# Minibinder substitutions against a Bacillus ImmA/IrrE family metallo-endopeptidase

Target sequence: MDIAYRSNLKVEFLNISSRYYAGTIIIDNRLSPQEQWQDFGHELCHALRHEGNQLIMPPLFRELQEMQAKRFAYKFCIPTFMLRKIKLTTENDLIKDISLAFKVTYNFARSRLLYRV

Starting binder sequence: LSRPIILSPDITQDEIQELIDDAQALETVDDVISFGLRLRDAENEAARKVNEKYKNDDEKAIELLLRLAAKMDQIWDAVPDQGFLAIWLENQ

In silico complex, binder last:
């Protein structure tokens, strides 16, 4: 059953740091909802791009993979086309408007704007 | 019938464009996840081949794996933002 196979990607909230392990995205239950959302995007990248290659890739790639997960989370939480719409309509504090609209932290919204693409 | 995804560090831009077109056609969360898993498996197979072929040349293996990673980023940049938004909305 293709749907049952695709539903093997599970999400659990536990009192440990967010991580991806064996088909399960673990989100740190102690974080704010904004931080949990940001971590979900980060760990989803590991599920979709990085599972199965830790023994294949050289140690250098661990840092590359964390950079990829960070970039993935920026676009997942704050999609480019929606960011352009807010830029056109904001009148005061763009970072604050992004933070509120996408339910992310102020610092994450700032970092998204500094990230090219 | 979906075609198998075959990747290599030397994949041509025309071949990447076919994958970009596939990525741009994604409309549902299930399709994005299925595409990502297929693409991930293809990347892992390509990486295994690089490591086997260049098992005695770490600098060359790293160069090719970085090239492969850059091409993977081209494909993922092409996944429409609406597809990512759909994943986000389903996990709220």
């Amino acid at each position: 059953m293709d749907i049952a196979y695709r539903s093997n990607l599970k999400v659990e909230f536990l009192n440990i740091s967010s991580r991806y392990y064996a088909g399960t995205i673990i989100i740190d239950n102690r974080l704010s909802p904004q931080e949990q959302w940001q971590d979900f995007g980060h760990e989803l990248c590991h599920a979709l791009r990085h599972e199965g290659n830790q023994l294949i890739m050289p140690p250098l790639f661990r840092e590359l993979q964390e950079m990829q997960a960070k970039r993935f989370a920026y676009k997942f939480c704050i999609p480019t086309f929606m960011l352009r719409k807010i830029k056109l309509t904001t009148e005061n504090d763009l970072i604050k408007d992004i933070s509120l609209a996408f339910k992310v932290t102020y610092n994450f919204a700032r970092s998204r704007l500094l990230y090219r693409v | 019938l979906s075609r198998p995804i075959i990747l290599s560090p030397d994949i041509t831009q025309d071949e990447i464009q076919e994958l970009i077109d596939d990525a741009q056609a994604l409309e549902t969360v299930d399709d994005v996840i299925s595409f990502g898993l297929r693409l991930r498996d293809a990347e892992n197979e390509a990486a295994r081949k690089v490591n086997e072929k260049y098992k005695n040349d770490d600098e060359k293996a790293i160069e090719l794996l970085l090239r492969l990673a850059a091409k993977m980023d081209q494909i993922w940049d092409a996944v429409p933002d609406q597809g990512f938004l759909a994943i986000w909305l389903e996990n709220q």

The target was an ImmA/IrrE family metallo-endopeptidase from Bacillus, possibly a single domain of it. The 92-residue binder met it through helices 2 and 3. On the target, the site combined hydrophobic helix residues (L48, F61, F72, F76), basic side chains (R6, R49, K75) and a loop carrying E51 and N53. Every structure and outcome here was computed, and none rests on a binding measurement.

Each trial was built on, and compared with, the best design so far, called the template. Substitutions are always in the binder, and target residues are labelled as such.

## Trial 1: M72D

M72D, in helix 3, was predicted to destabilize the complex and was dropped. The methionine had only grazed target R49, and the aspartate variant could not be placed reliably. So slight a contact hardly explains the loss, though aspartate's poor helix-forming tendency may have contributed.

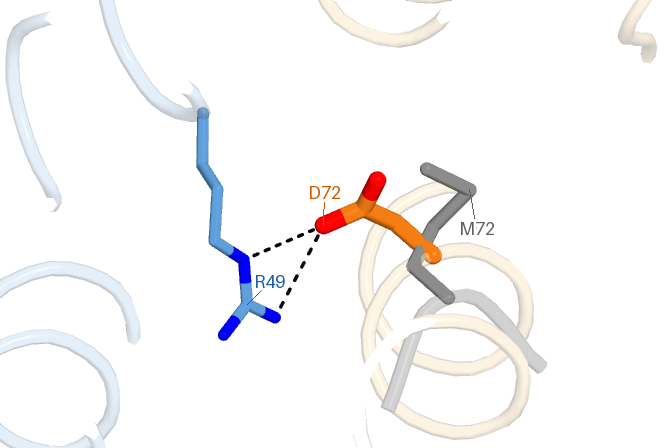
M72D beside target R49, with the old side chain in gray, the new one in orange and target residues in blue. Each close-up shows one of several predicted models, with close polar atoms joined by dashes; the description keeps to bonds found in a majority of the models.

## Trial 2: W88I

Computed binding went down with W88I, leaving the template unchanged. In helix 3, the tryptophan had rested against target W37, whereas isoleucine gave no dependable pose. The smaller, branched side chain probably could not replace that broad aromatic surface.

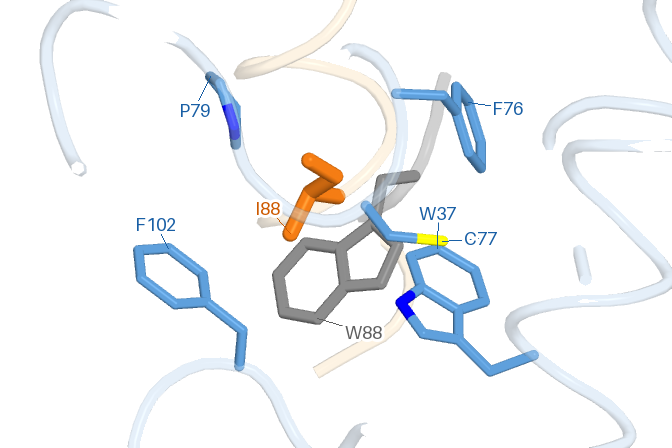
W88I with target W37, F76, C77, P79 and F102.

## Trial 3: P80A

P80A was predicted to stabilize the complex greatly, and the variant became the template. The proline, in helix 3, had made no lasting target contact, while alanine nestled against target F72, K75 and F76. Proline lacks an amide hydrogen and distorts helices, so alanine plausibly let this stretch settle onto the target.

Elsewhere, binder E43 gained a salt bridge to target R49, and binder D73 and D77 engaged target R71. Binder R40 and N44 lost hydrogen bonds to the target backbone, and binder W76 left target F72.

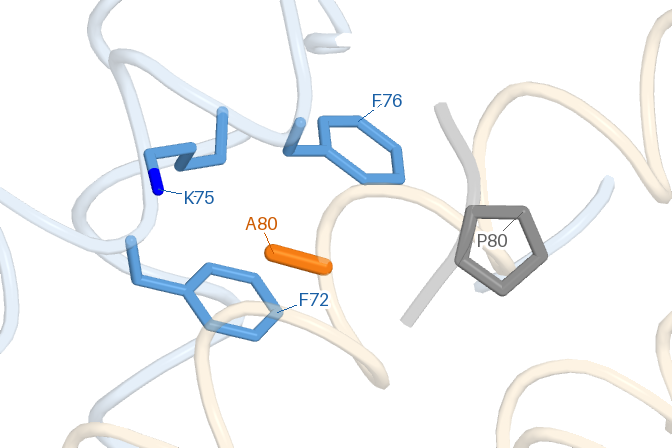
P80A with target F72, K75 and F76, the old binder overlaid on the new pose.

## Trial 4: R40L

R40L, in helix 2, was far inferior by the score and was not kept. The arginine had lain along target L48 and R49; with leucine, the binder's placement became uncertain. Hydrophobicity alone was apparently no substitute for arginine's reach and polar tip.

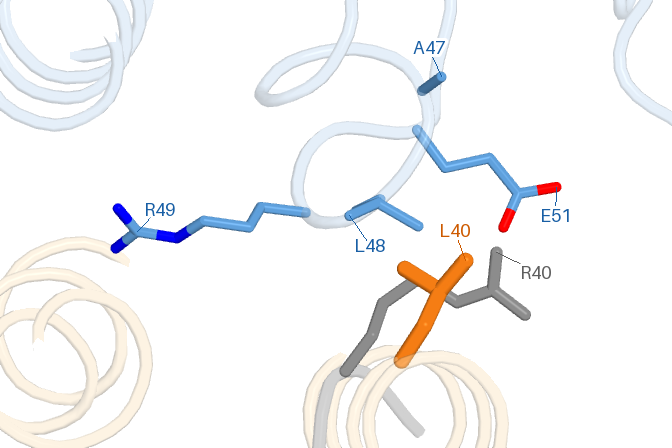
R40L with target A47, L48, R49 and E51.

## Trial 5: A80W

With A80W, computed binding went down sharply, so alanine stayed. Tryptophan still touched target F72 but exchanged target K75 and F76 for L48, while binder W76 lost its own contact with that leucine. The indole was probably too large for alanine's niche and displaced its neighbors. New polar contacts from binder D30, R40 and D73 did not compensate.

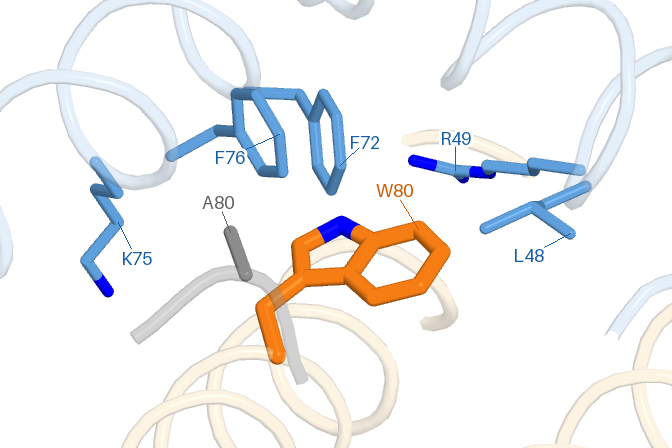
A80W among target L48, R49, F72, K75 and F76.

## Trial 6: D30A and F84H

Together, D30A and F84H were superior by the score, and both were carried forward. In helix 2, D30 had only brushed target R6, and alanine made no steady contact. In helix 3, F84 had packed against target F76, P79, M82 and F102. Histidine packed against target F76, C77 and P79 and hydrogen-bonded to the backbone of F76 and C77.

A ring able to satisfy backbone groups may suit this patch, but neither substitution was tested alone, so the credit cannot be divided. Binder I33 also regained target L48, while contacts with target I56 and P58 were lost.

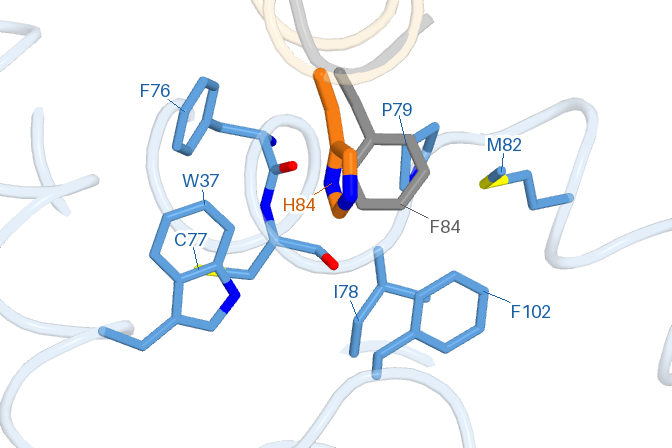
F84H with nearby target residues, including F76, C77, P79, M82 and F102.

## Trial 7: D81E

Computed binding went up with D81E, which joined the template. This helix 3 aspartate had packed against target P79 and T80, hydrogen-bonding to the threonine's backbone and side chain. Glutamate preserved all of this and also reached target K75, presumably through its extra methylene. Binder H84 picked up target M82, while binder V29 left target R6 and binder N44 lost its hydrogen bond to target N53.

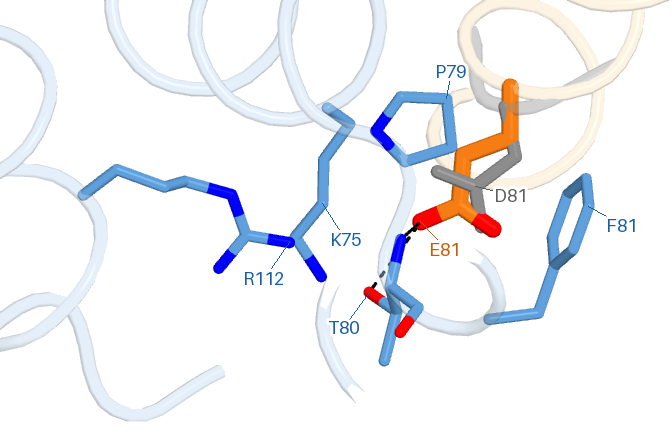
D81E with target K75, P79, T80, F81 and R112.

## Trial 8: L65A and L85Q

The helix 3 pair L65A and L85Q left computed binding about level and was not adopted. Alanine gave up L65's contact with target F61, while glutamine lay against target F81 and M82, which L85 had only skimmed. Binder W76 regained target F72. A loss and a gain may have cancelled, or both may have been minor.

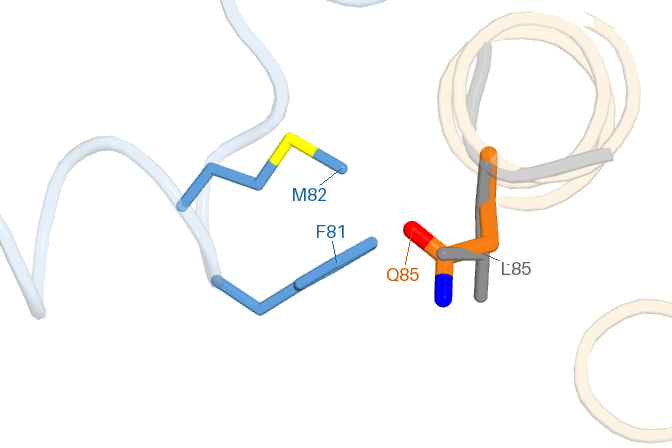
L85Q beside target F81 and M82.

## Trial 9: R40S and L85D

R40S with L85D was predicted to destabilize the complex, and the template stood. R40 had packed against target L48 and R49 and reached the backbone of target E51. Serine hydrogen-bonded to the nearer backbone of target L48 and R49 but kept packing only against R49. Aspartate at 85 retained just a faint contact with target M82. Losing arginine's reach would fit the R40L result, although the added charge at 85 could also be responsible.

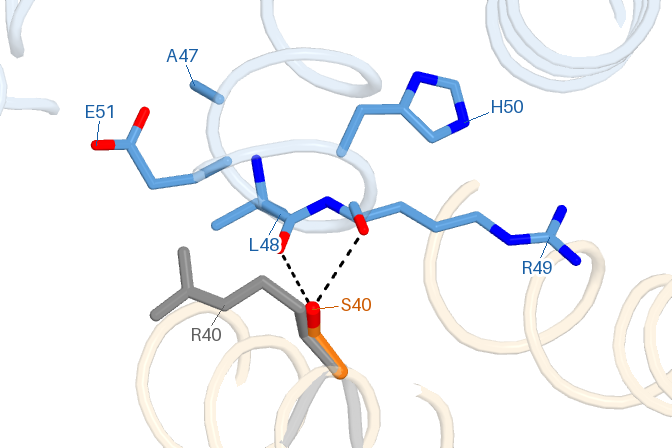
R40S with target A47, L48, R49, H50 and E51.

## Trial 10: D73H

D73H was inferior by the score and was set aside. From helix 3, the aspartate had formed salt bridges with target R49 and R71. Histidine merely leaned on target R71, and the backbone of binder A69 lost its hydrogen bond to target R49. A largely neutral ring was likely a poor replacement for an acid between these arginines.

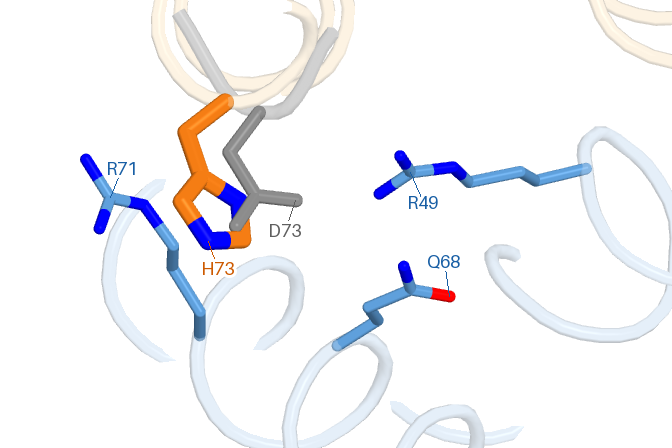
D73H with target R49, Q68 and R71.

## Trial 11: A80D

A80D was predicted to destabilize the complex severely, and alanine was retained. Aspartate kept target K75 and hydrogen-bonded to target T80, but lost target F72 and F76. The binder shifted, gaining some contacts while breaking those from its I33 to target L48 and from its E43 and A69 to target R49. The cost of burying a charge against aromatic rings may have driven the move.

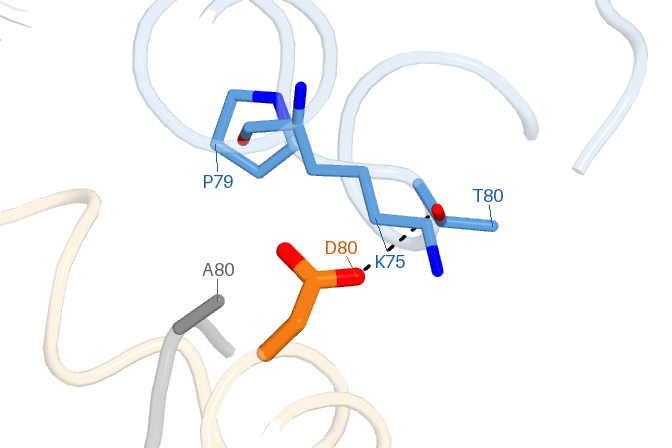
A80D with target K75, P79 and T80, the old binder overlaid on the new pose.

## Trial 12: I33V

I33V made little difference to computed binding, so isoleucine remained. From helix 2 it had contacted target I3, S7 and L48, whereas the shorter valine scarcely reached L48. That packing seemed to contribute less than its extent suggested.

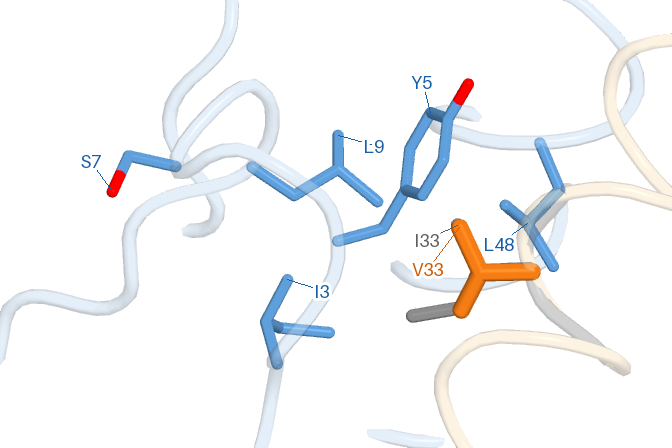
I33V with target I3, Y5, S7, L9 and L48.

## Trial 13: L37R

By the score, L37R was comparable to the template and did not replace it. The helix 2 leucine had rested on target L48; arginine instead hydrogen-bonded to the backbone of target S7. The polar contact may have offset the lost hydrophobic one.

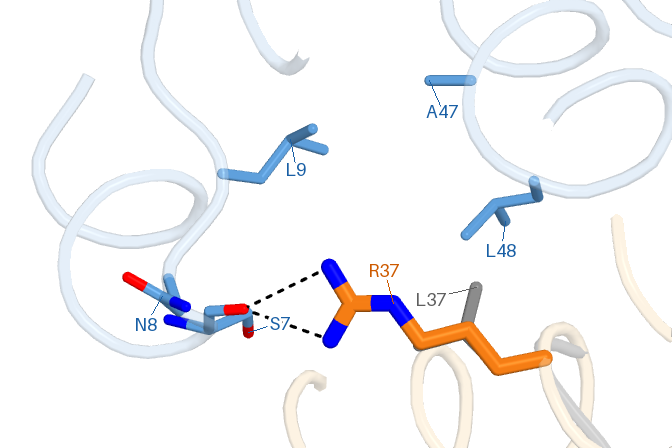
L37R with target S7, N8, L9, A47 and L48.

## Trial 14: N44Y

Computed binding held about steady with N44Y, which was not carried forward. Both side chains reached from helix 2 to target N53, and tyrosine added target L55, while binder E90 stopped packing against target R6. Covering more of this part of the target brought no evident net benefit.

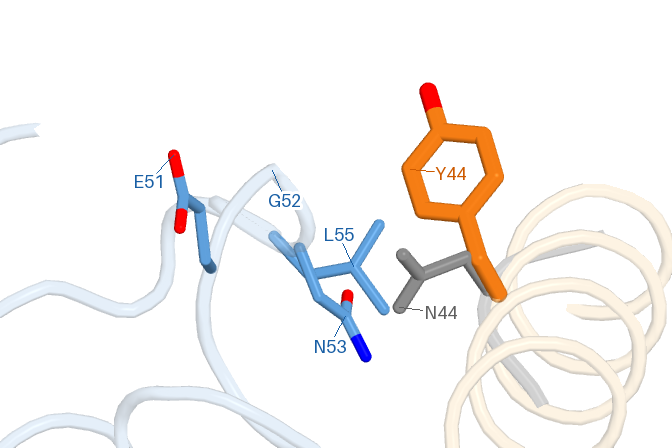
N44Y with target E51, G52, N53 and L55.

## Trial 15: D14E

D14E was essentially neutral by the score, and the template kept aspartate. Neither acid made a persistent target contact from helix 1, which lay away from the interface. Binder H84 gained a hydrogen bond to the backbone of target C77, without apparent effect.

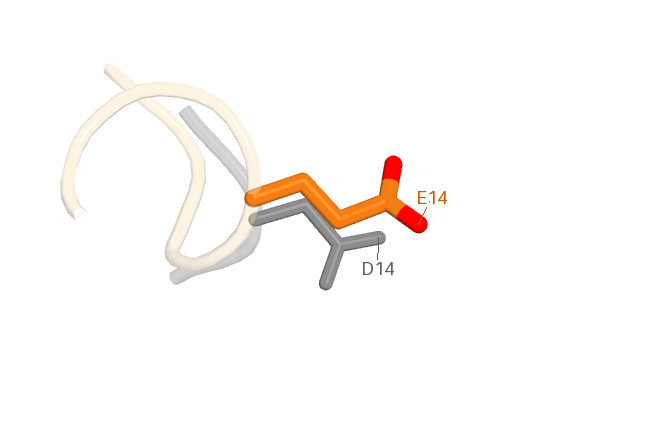
D14E, with no target residue near enough to be drawn.

## Trial 16: E90D

E90D was predicted to leave the complex about as stable as before and was not taken up. The helix 3 glutamate had packed against target R6 and formed a salt bridge with it, and the shorter aspartate did neither. Competition from water may have made that ion pair worth little.

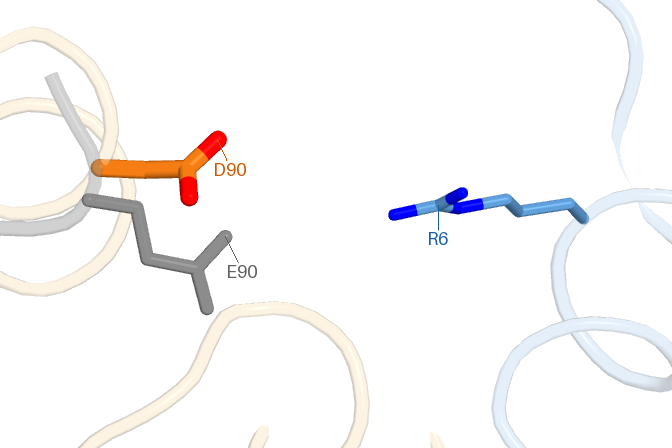
E90D beside target R6.

## Trial 17: L37Y and G83L

Combining L37Y and G83L produced no clear change in computed binding, and the template was retained. Tyrosine preserved the leucine's contact with target L48. In helix 3, G83 had barely met target F76, whereas leucine packed against target L44 and F76. The larger side chains appeared to fit, but the contacts do not explain why the extra packing brought no gain.

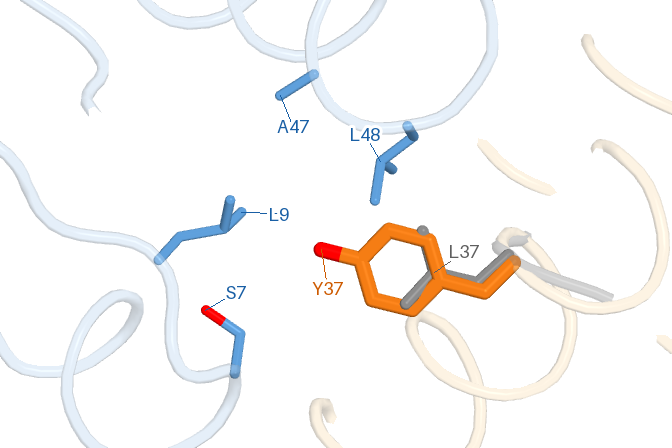
L37Y with target S7, L9, A47 and L48.

## The final design: D30A, P80A, D81E and F84H

The best design was the variant from trial 7. It was far superior to the start by the score, and its interface was predicted with confidence.

Final binder sequence: LSRPIILSPDITQDEIQELIDDAQALETVADVISFGLRLRDAENEAARKVNEKYKNDDEKAIELLLRLAAKMDQIWDAVAEQGHLAIWLENQ

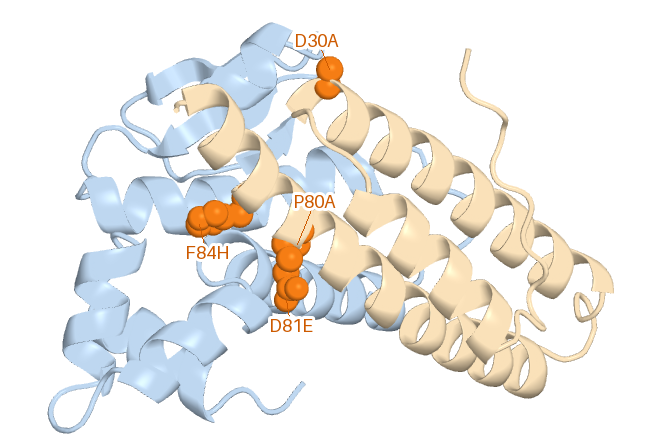
The whole final complex, with the target in pale blue, the binder in pale orange and side chains that differ from the start as orange spheres.

## What this target wants from a binder

The predictions favored a small, nonpolar, helix-compatible residue at binder position 80, facing target F72, K75 and F76. Alanine far outperformed proline, tryptophan and aspartate. Nearby, they preferred glutamate to aspartate at 81, against target K75, P79 and T80. Histidine at 84 combined ring packing with hydrogen bonding to the target backbone, although its benefit was seen only alongside D30A.

Target R49, R71 and K75 were met by the binder acids E43, D73 and D77, of which only D73 was tested directly. At binder position 40, the predictions favored arginine, long enough to lie across target L48 and R49 and reach the E51 backbone. Binder M72 and W88 also seemed worth keeping, since M72D and W88I each lowered computed binding in the starting design, though neither position was among the final contacts.

Binder positions 14, 33, 37, 44 and 90 tolerated the substitutions tried, as did 65, 83 and 85 within the neutral pairs. The predictions argued chiefly against proline, bulk or negative charge at 80, a shorter side chain at 40, and loss of the acid at 73.